# Mutating a minibinder against TsaE

Target, the tRNA threonylcarbamoyladenosine biosynthesis protein TsaE from Bacteroidota (possibly a single domain of it): MERKTTPVREELTAKTIEDLDEVVRRLIAFANGRRKMVFTGEIGAGKTTFIQRFCRHLGVREPVVSPTFSLVNEYLFLDENGKENLVHHLDLYRLKSEEEAIHIGIEEYLYDPWYCLIEWPEIIENLLPEEVVRINFEVEPDSGRKIIFL

Starting minibinder, 94 residues: MSYKVVRAGNIYLVKLKPDNPEEYTDEYLEYLRRISTFDELPEEIKEALLDLFEKVGREPEDLEEIKVYPPPYDGNLKFDENSRIYVRLKFRER

In silico complex, binder last:
Amino acid sequence: MERKTTPVREELTAKTIEDLDEVVRRLIAFANGRRKMVFTGEIGAGKTTFIQRFCRHLGVREPVVSPTFSLVNEYLFLDENGKENLVHHLDLYRLKSEEEAIHIGIEEYLYDPWYCLIEWPEIIENLLPEEVVRINFEVEPDSGRKIIFL
Amino acid sequence: MSYKVVRAGNIYLVKLKPDNPEEYTDEYLEYLRRISTFDELPEEIKEALLDLFEKVGREPEDLEEIKVYPPPYDGNLKFDENSRIYVRLKFRER
Repeated sequence: MERKTTPVREELTAKTIEDLDEVVRRLIAFANGRRKMVFTGEIGAGKTTFIQRFCRHLGVREPVVSPTFSLVNEYLFLDENGKENLVHHLDLYRLKSEEEAIHIGIEEYLYDPWYCLIEWPEIIENLLPEEVVRINFEVEPDSGRKIIFL
Repeated sequence: MSYKVVRAGNIYLVKLKPDNPEEYTDEYLEYLRRISTFDELPEEIKEALLDLFEKVGREPEDLEEIKVYPPPYDGNLKFDENSRIYVRLKFRER
């Protein structure tokens, strides 16, 4: 049996919103142009809050809310050239199977050129682009967060 | 060229691992993105997909749609041995 391991590439701590904004900046640098990102961690670990800060940093002006019931929310922002870009925000917590994901056309979000920020990605592991950026959230005893780029 | 595949009904999502990733220039990747028919495919991708067709009992004439997705890169990220080519195949219903 083969075991696939990925070494930890960057580890940060955050206790305040200002800390999260710095983590966003570091994530963008770490991603180096990759736009497909998956977020893991327990309920309440701060994934949606971080995604809100991430979208705000990109220039999204709309309120960013978890798409737990809708599966997908989409947001617009303008890049430095004034061109429209999209962010797909997915929450797969309620998804029942990989086959269900394919039937709703999830590949359109996973494989297009836009940002795709995915909460609860585990059920679609086999569908994820190999280049996907992985971000894990751990709650620390003092209510701070450890945020790990993989 | 090796591949992994996930199926839902008449749709197959294929993750291709190129044997020689160093040959995948930005121009070549953009060419792949424009492909809309089986006959347009480079020989190595054709061979991999024909192997899949044989295993699932299908023919290229059964395809309703094909779309090729190079990795969704932004910036200076280089295509390398960790990169994959993604293909969506939709067959006509039997």

The site on the target comprised a helical surface (Glu98, Glu99, Ile102, Glu107), the adjoining Tyr111 to Pro113, the stretch from Asn126 to Glu131, and the segment from Asn32 to Lys36. It mixed acidic side chains with nonpolar patches, and the binder covered it with four strands and a loop.

All structures and effects on binding described here were computed by a predictive model, and none was measured. Each candidate was made from the incumbent, the best design up to that point, and compared with it.

## 1. Val6Phe

The Val6Phe candidate's predicted affinity for the target was lower than that of the starting design. Val6, in the binder's first strand, had nestled among the target's Glu98, Ile102, Asn126 and Leu127. With phenylalanine there, the binder could not be placed reliably. A large, wholly nonpolar ring may have been a poor match for this partly polar spot. The mutation was dropped.

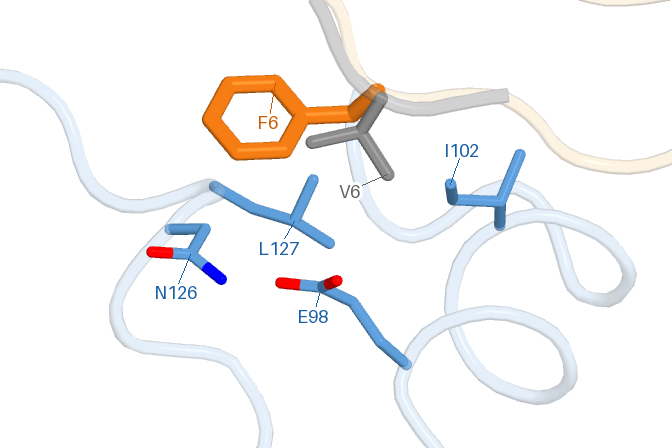
Val6Phe laid onto the earlier pose near target Glu98, Ile102, Asn126 and Leu127, with the old side chain gray, the new one orange and target residues blue. Only one of the repeated predictions is pictured each time, with dashes for its possible hydrogen bonds; the text goes by what most predictions agree on, which may be fewer bonds.

## 2. Leu13Tyr and Tyr73Ser

With Leu13Tyr and Tyr73Ser together, the modelled interaction was severely undermined. The binder's Leu13, in strand 2, had rested against target Ile102 and Glu107, while its loop residue Tyr73 only grazed target Glu131. The candidate had no dependable binding mode and was discarded. Crowding by the bulkier residue 13 was a plausible cause, but neither mutation was tested alone.

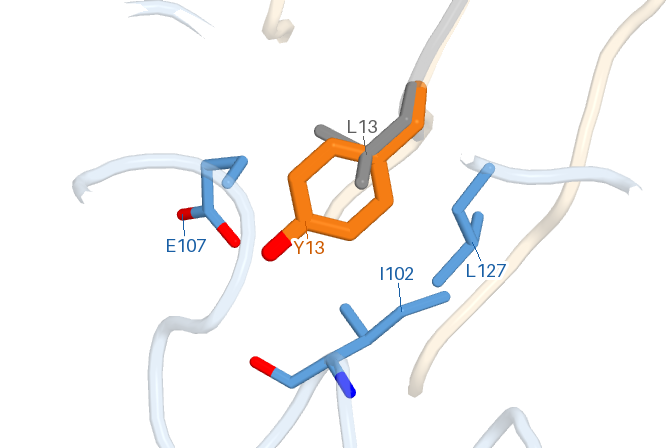
Leu13Tyr superimposed on the earlier pose, with target Ile102, Glu107 and Leu127.

## 3. Arg7Thr

Candidate Arg7Thr, assessed against the target, showed a loss in predicted affinity. Arg7, in the binder's first strand, had only brushed target Ile102, yet its replacement left the docking uncertain. So faint a contact did not explain the result, although losing a positive charge near an acidic surface may have mattered. Arginine stayed.

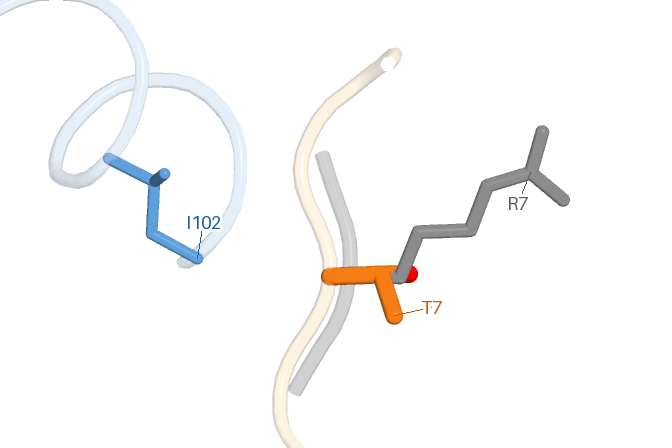
Arg7Thr overlaid on the earlier pose beside target Ile102.

## 4. Tyr73Asn and Asp74Thr

The candidate carrying Tyr73Asn and Asp74Thr had a higher predicted affinity than the incumbent. Both positions lay in the binder's loop after strand 3. Tyr73 had skimmed target Glu131, whereas Asn73 made no lasting contact. Asp74 had lain against target Gly33 and formed a salt bridge with target Arg35, whereas Thr74 kept only a light touch on Gly33.

These thinner contacts did not account for the gain, and the credit could not be divided between the mutations. Both were carried forward in the new incumbent.

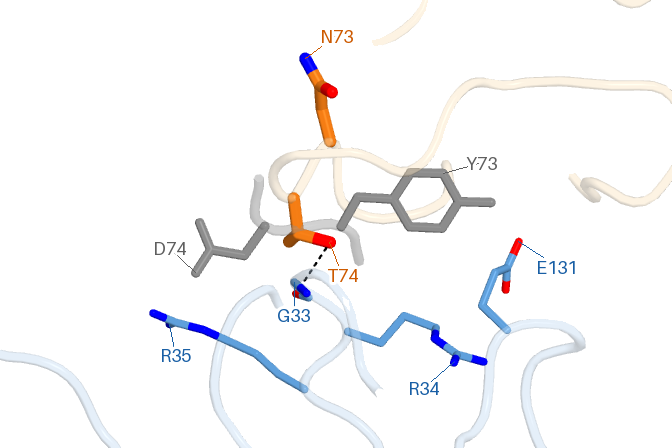
Tyr73Asn and Asp74Thr with target Gly33, Arg34, Arg35 and Glu131.

## 5. Tyr86Ile

Due to Tyr86Ile, the computed interaction was weakened. From the binder's fourth strand, Tyr86 had leaned on target Tyr111 and Pro129 and hydrogen-bonded to Glu131 and the backbone of Glu130. Isoleucine, shorter and without a hydroxyl, kept only the Tyr111 contact. The binder's Lys15 also lost its salt bridge to target Glu130, and a new contact between binder Tyr69 and target Glu107 apparently did not compensate. Tyrosine was retained.

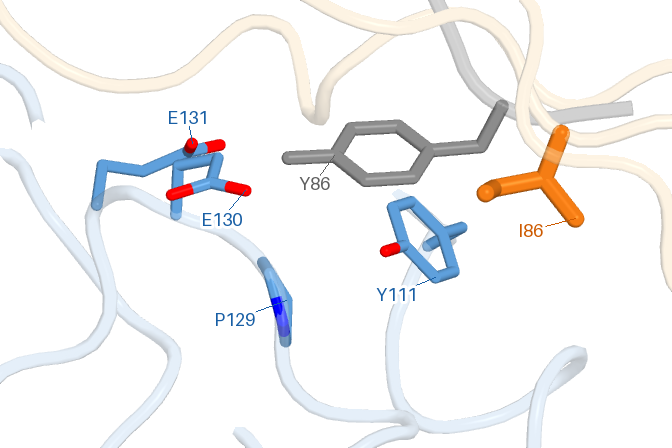
Tyr86Ile with target Tyr111, Pro129, Glu130 and Glu131.

## 6. Tyr69Pro and Tyr86His

Pairing Tyr69Pro with Tyr86His gave a large loss in predicted affinity. Both binder tyrosines had touched target Tyr111. Tyr69, in strand 3, had also hydrogen-bonded to target Glu108, and Tyr86 had reached target Pro129, Glu130 and Glu131.

No trustworthy pose emerged, and the pair was rejected. Proline lacks the backbone NH used in strand pairing, and histidine has less reach than tyrosine, so either mutation could have been responsible.

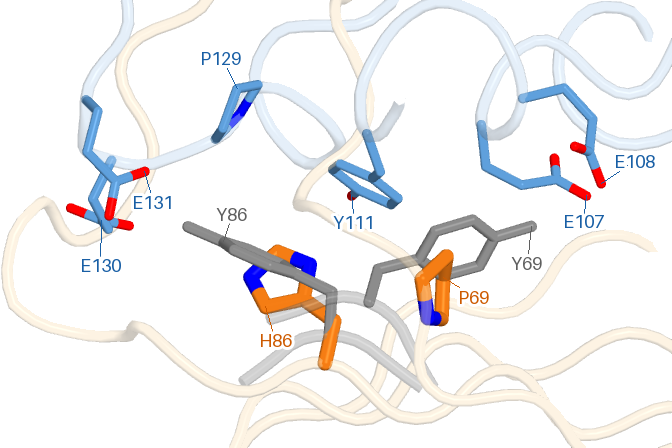
Tyr69Pro and Tyr86His placed on the earlier pose, with target Glu107, Glu108, Tyr111 and Pro129 to Glu131.

## 7. Arg7Phe and Pro72Leu

The Arg7Phe and Pro72Leu candidate was expected to bind far more weakly than the incumbent. The binder's Arg7 had made glancing contact with target Glu99 and Ile102, as had its loop residue Pro72 with target Asp112 and Pro113. The model could not settle on a placement for the candidate. As in candidate 3, the arginine's charge was gone, but removing proline may also have loosened the loop. Neither mutation was kept.

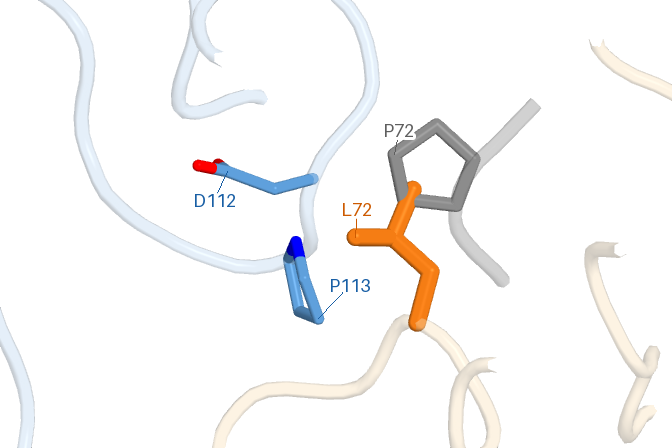
Pro72Leu with target Asp112 and Pro113.

## 8. Pro71Met

Through Pro71Met, the predicted interaction was greatly reinforced. Pro71, at the end of the binder's third strand, had contacted target Glu131. Methionine instead reached target Lys36, Tyr111 and Pro129. Its long, flexible side chain probably suited the nonpolar surface offered by the two rings and the lysine's carbon chain.

The pose shifted as well. Binder Leu13 moved from target Ile102 to Tyr111, binder Tyr69 met target Glu107, and binder Pro72 picked up target Glu131. Meanwhile, the binder's Lys15 lost its hydrogen bond to the backbone of target Leu128, and its Tyr86 left target Pro129. Some of the gain may therefore have come from the new seating. This candidate became the incumbent.

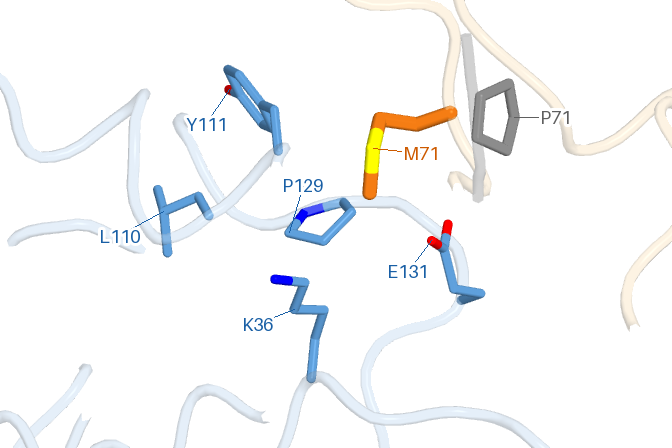
Pro71Met with target Lys36, Leu110, Tyr111, Pro129 and Glu131.

## 9. Asn73Leu

For candidate Asn73Leu, the result was a steep fall in computed affinity. In the shifted pose, the binder's Asn73 had hydrogen-bonded to the backbone of target Tyr111 and lain against Asp112 and Pro113. Leucine, similar in size but unable to form that side-chain bond, held no stable contact.

Binder Leu13 and Met71 both lost target Tyr111, and binder Val6 lost target Ile102. New contacts formed from Leu13 to target Ile102, Met71 to target Glu131, and binder Thr74 to the target's Gly33 backbone, but seemingly fell short. Asparagine stayed, having likely anchored the loop.

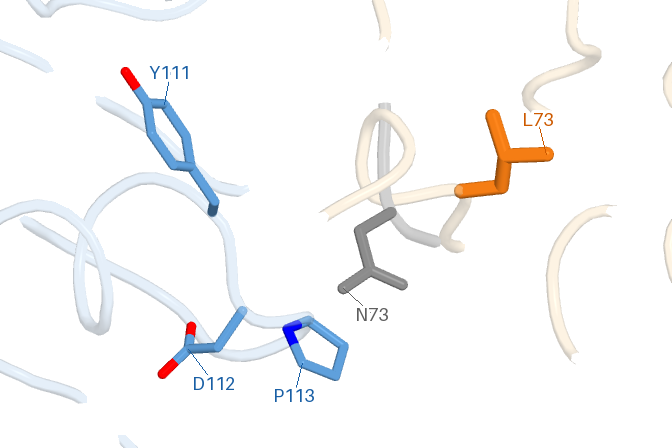
Asn73Leu with target Tyr111, Asp112 and Pro113.

## 10. Met71Gln

Compared with the incumbent, the Met71Gln candidate had a lower modelled affinity. The binder's glutamine still touched target Tyr111 and added a hydrogen bond to its backbone, but gave up methionine's contacts with target Lys36 and Pro129. The two side chains have similar lengths, which suggested that nonpolar coverage mattered more here than an extra hydrogen bond. Methionine was kept.

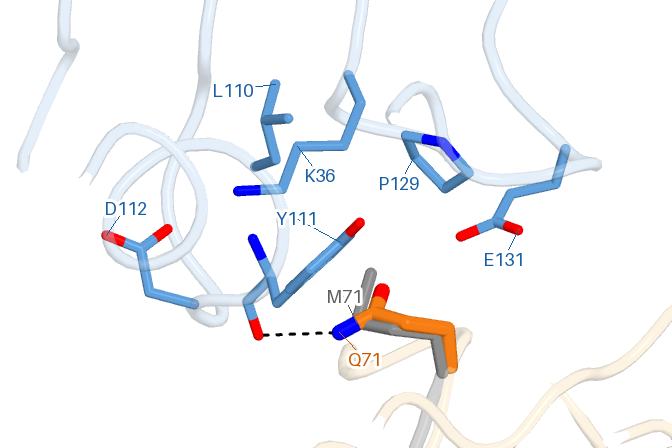
Met71Gln with target Lys36, Leu110, Tyr111, Asp112, Pro129 and Glu131.

## 11. Leu77Gly

Owing to Leu77Gly, the predicted interaction was badly undermined. The binder's loop residue Leu77 had rested on target Arg34, and glycine had no side chain to do so. Elsewhere, binder Val6 lost target Ile102, Pro72 lost target Glu131, Leu13 traded target Tyr111 for Ile102, and Tyr69 gained target Glu108. The missing contact and a more flexible loop may both have unsettled the interface. Leucine remained.

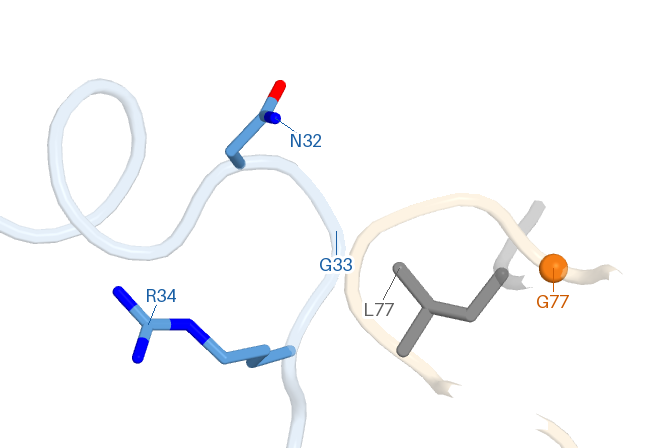
Leu77Gly with target Asn32, Gly33 and Arg34.

## 12. Asn82Tyr

Candidate Asn82Tyr, modelled against the target, showed a large loss in affinity. Asn82, in the binder loop leading into strand 4, had only just reached target Glu130, yet with tyrosine the binder's position became unreliable. The old contact offered little explanation, though asparagine often supports turns that bulkier residues disturb. The mutation was set aside.

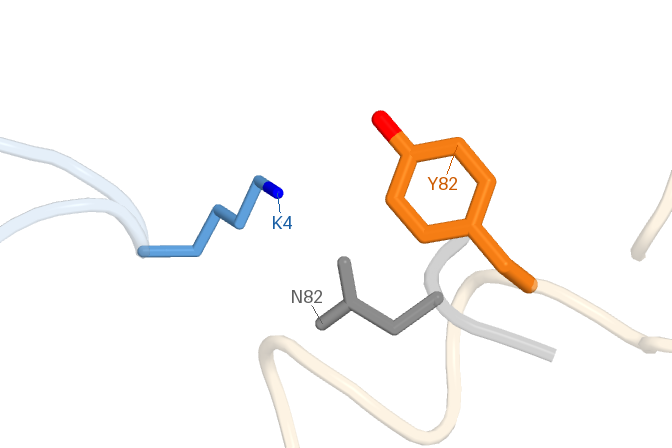
Asn82Tyr laid onto the earlier pose, with target Lys4.

## 13. Val6His

The Val6His candidate's expected affinity exceeded the incumbent's. The binder's Val6 had been touching target Glu98, Ile102 and Leu127. Histidine kept Glu98 and Leu127, exchanged Ile102 for Asn126, and added a hydrogen bond to Glu98. Binder Leu13 returned from target Tyr111 to Ile102.

The contrast with phenylalanine suggested that a ring suited this spot when it could also pair with the glutamate, although phenylalanine had been tried before the pose shifted. Val6His was carried forward.

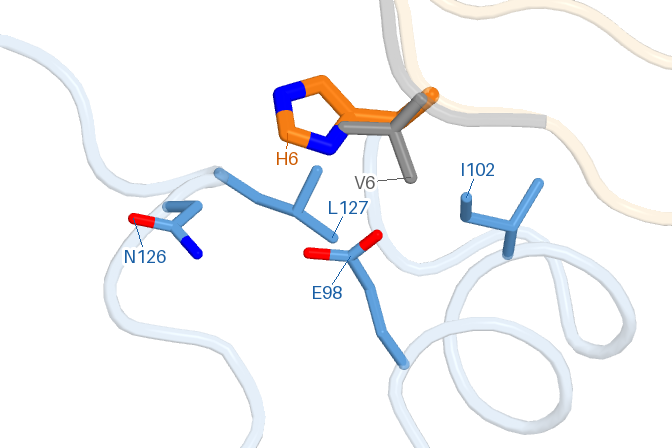
Val6His with target Glu98, Ile102, Asn126 and Leu127.

## 14. Asp62Glu

With Asp62Glu, the computed interaction was essentially undisturbed. Neither side chain at this binder loop position made persistent contact with the target, and the mutation preserved the charge, which probably explained its lack of effect. The incumbent stood.

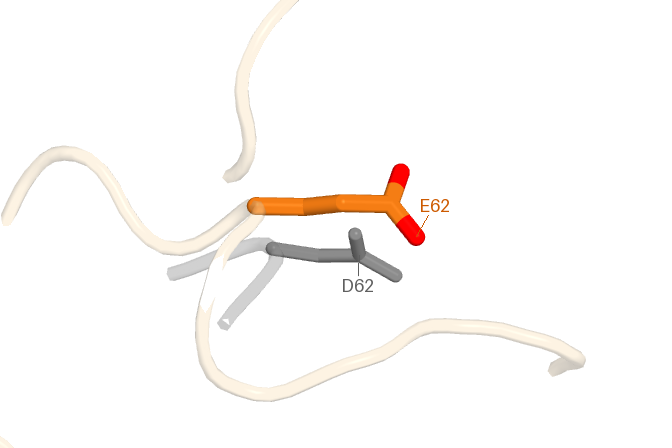
Asp62Glu, with no target residue close enough to be drawn.

## 15. Tyr28Leu

Candidate Tyr28Leu, assessed against the target, showed a large drop in predicted affinity. Position 28, in the binder's first helix, had no regular target contact with either side chain, so the interface did not explain the loss. The tyrosine may have supported the binder's own fold, and it was retained.

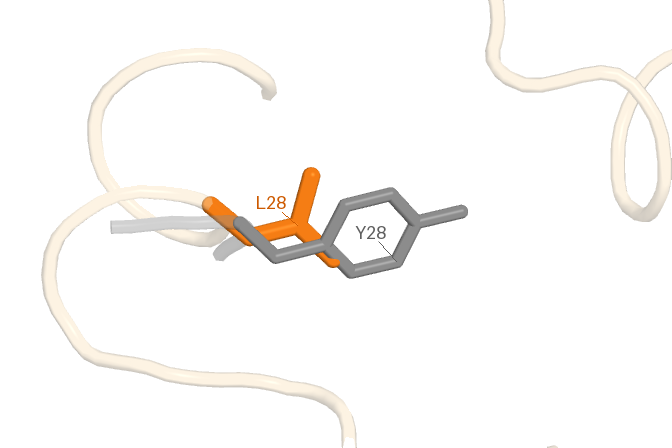
Tyr28Leu, with no target residue near enough to be shown.

## The final design

Candidate 13 was the best overall, carrying Val6His, Pro71Met, Tyr73Asn and Asp74Thr. Its predicted binding was far better than the starting design's, and its interface was modelled with confidence.

Final sequence: MSYKVHRAGNIYLVKLKPDNPEEYTDEYLEYLRRISTFDELPEEIKEALLDLFEKVGREPEDLEEIKVYPMPNTGNLKFDENSRIYVRLKFRER

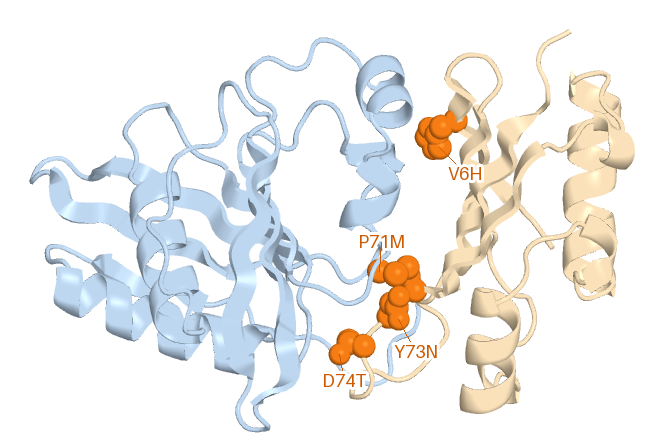
The final complex, with the target pale blue, the binder pale orange and side chains that differ from the start as orange spheres.

## What the predictions favored

Around target Tyr111 and Pro129, the predictions favored a long nonpolar side chain at binder position 71, with methionine ahead of proline and glutamine. Binder Tyr69 and Tyr86 also lay against Tyr111. Polar residues were preferred where they had a suitable partner: binder Asn73 with the backbone of target Tyr111, and binder His6 with target Glu98. Leucine at binder position 77 covered target Arg34.

The binder's Ala8, Ile11 and Leu13 covered target Ile102, while its Lys15 and Arg88 formed salt bridges with target Glu130 and Glu107, respectively. These positions were never varied alone, so the case for nonpolar residues at the former and positive charges at the latter rested on modelled contacts.

The predictions argued against phenylalanine at binder position 6, leucine at 73, glycine at 77 and isoleucine at 86. They also favored leaving the binder's Arg7, Tyr28 and Asn82 in place, even though these made little or no contact with the target.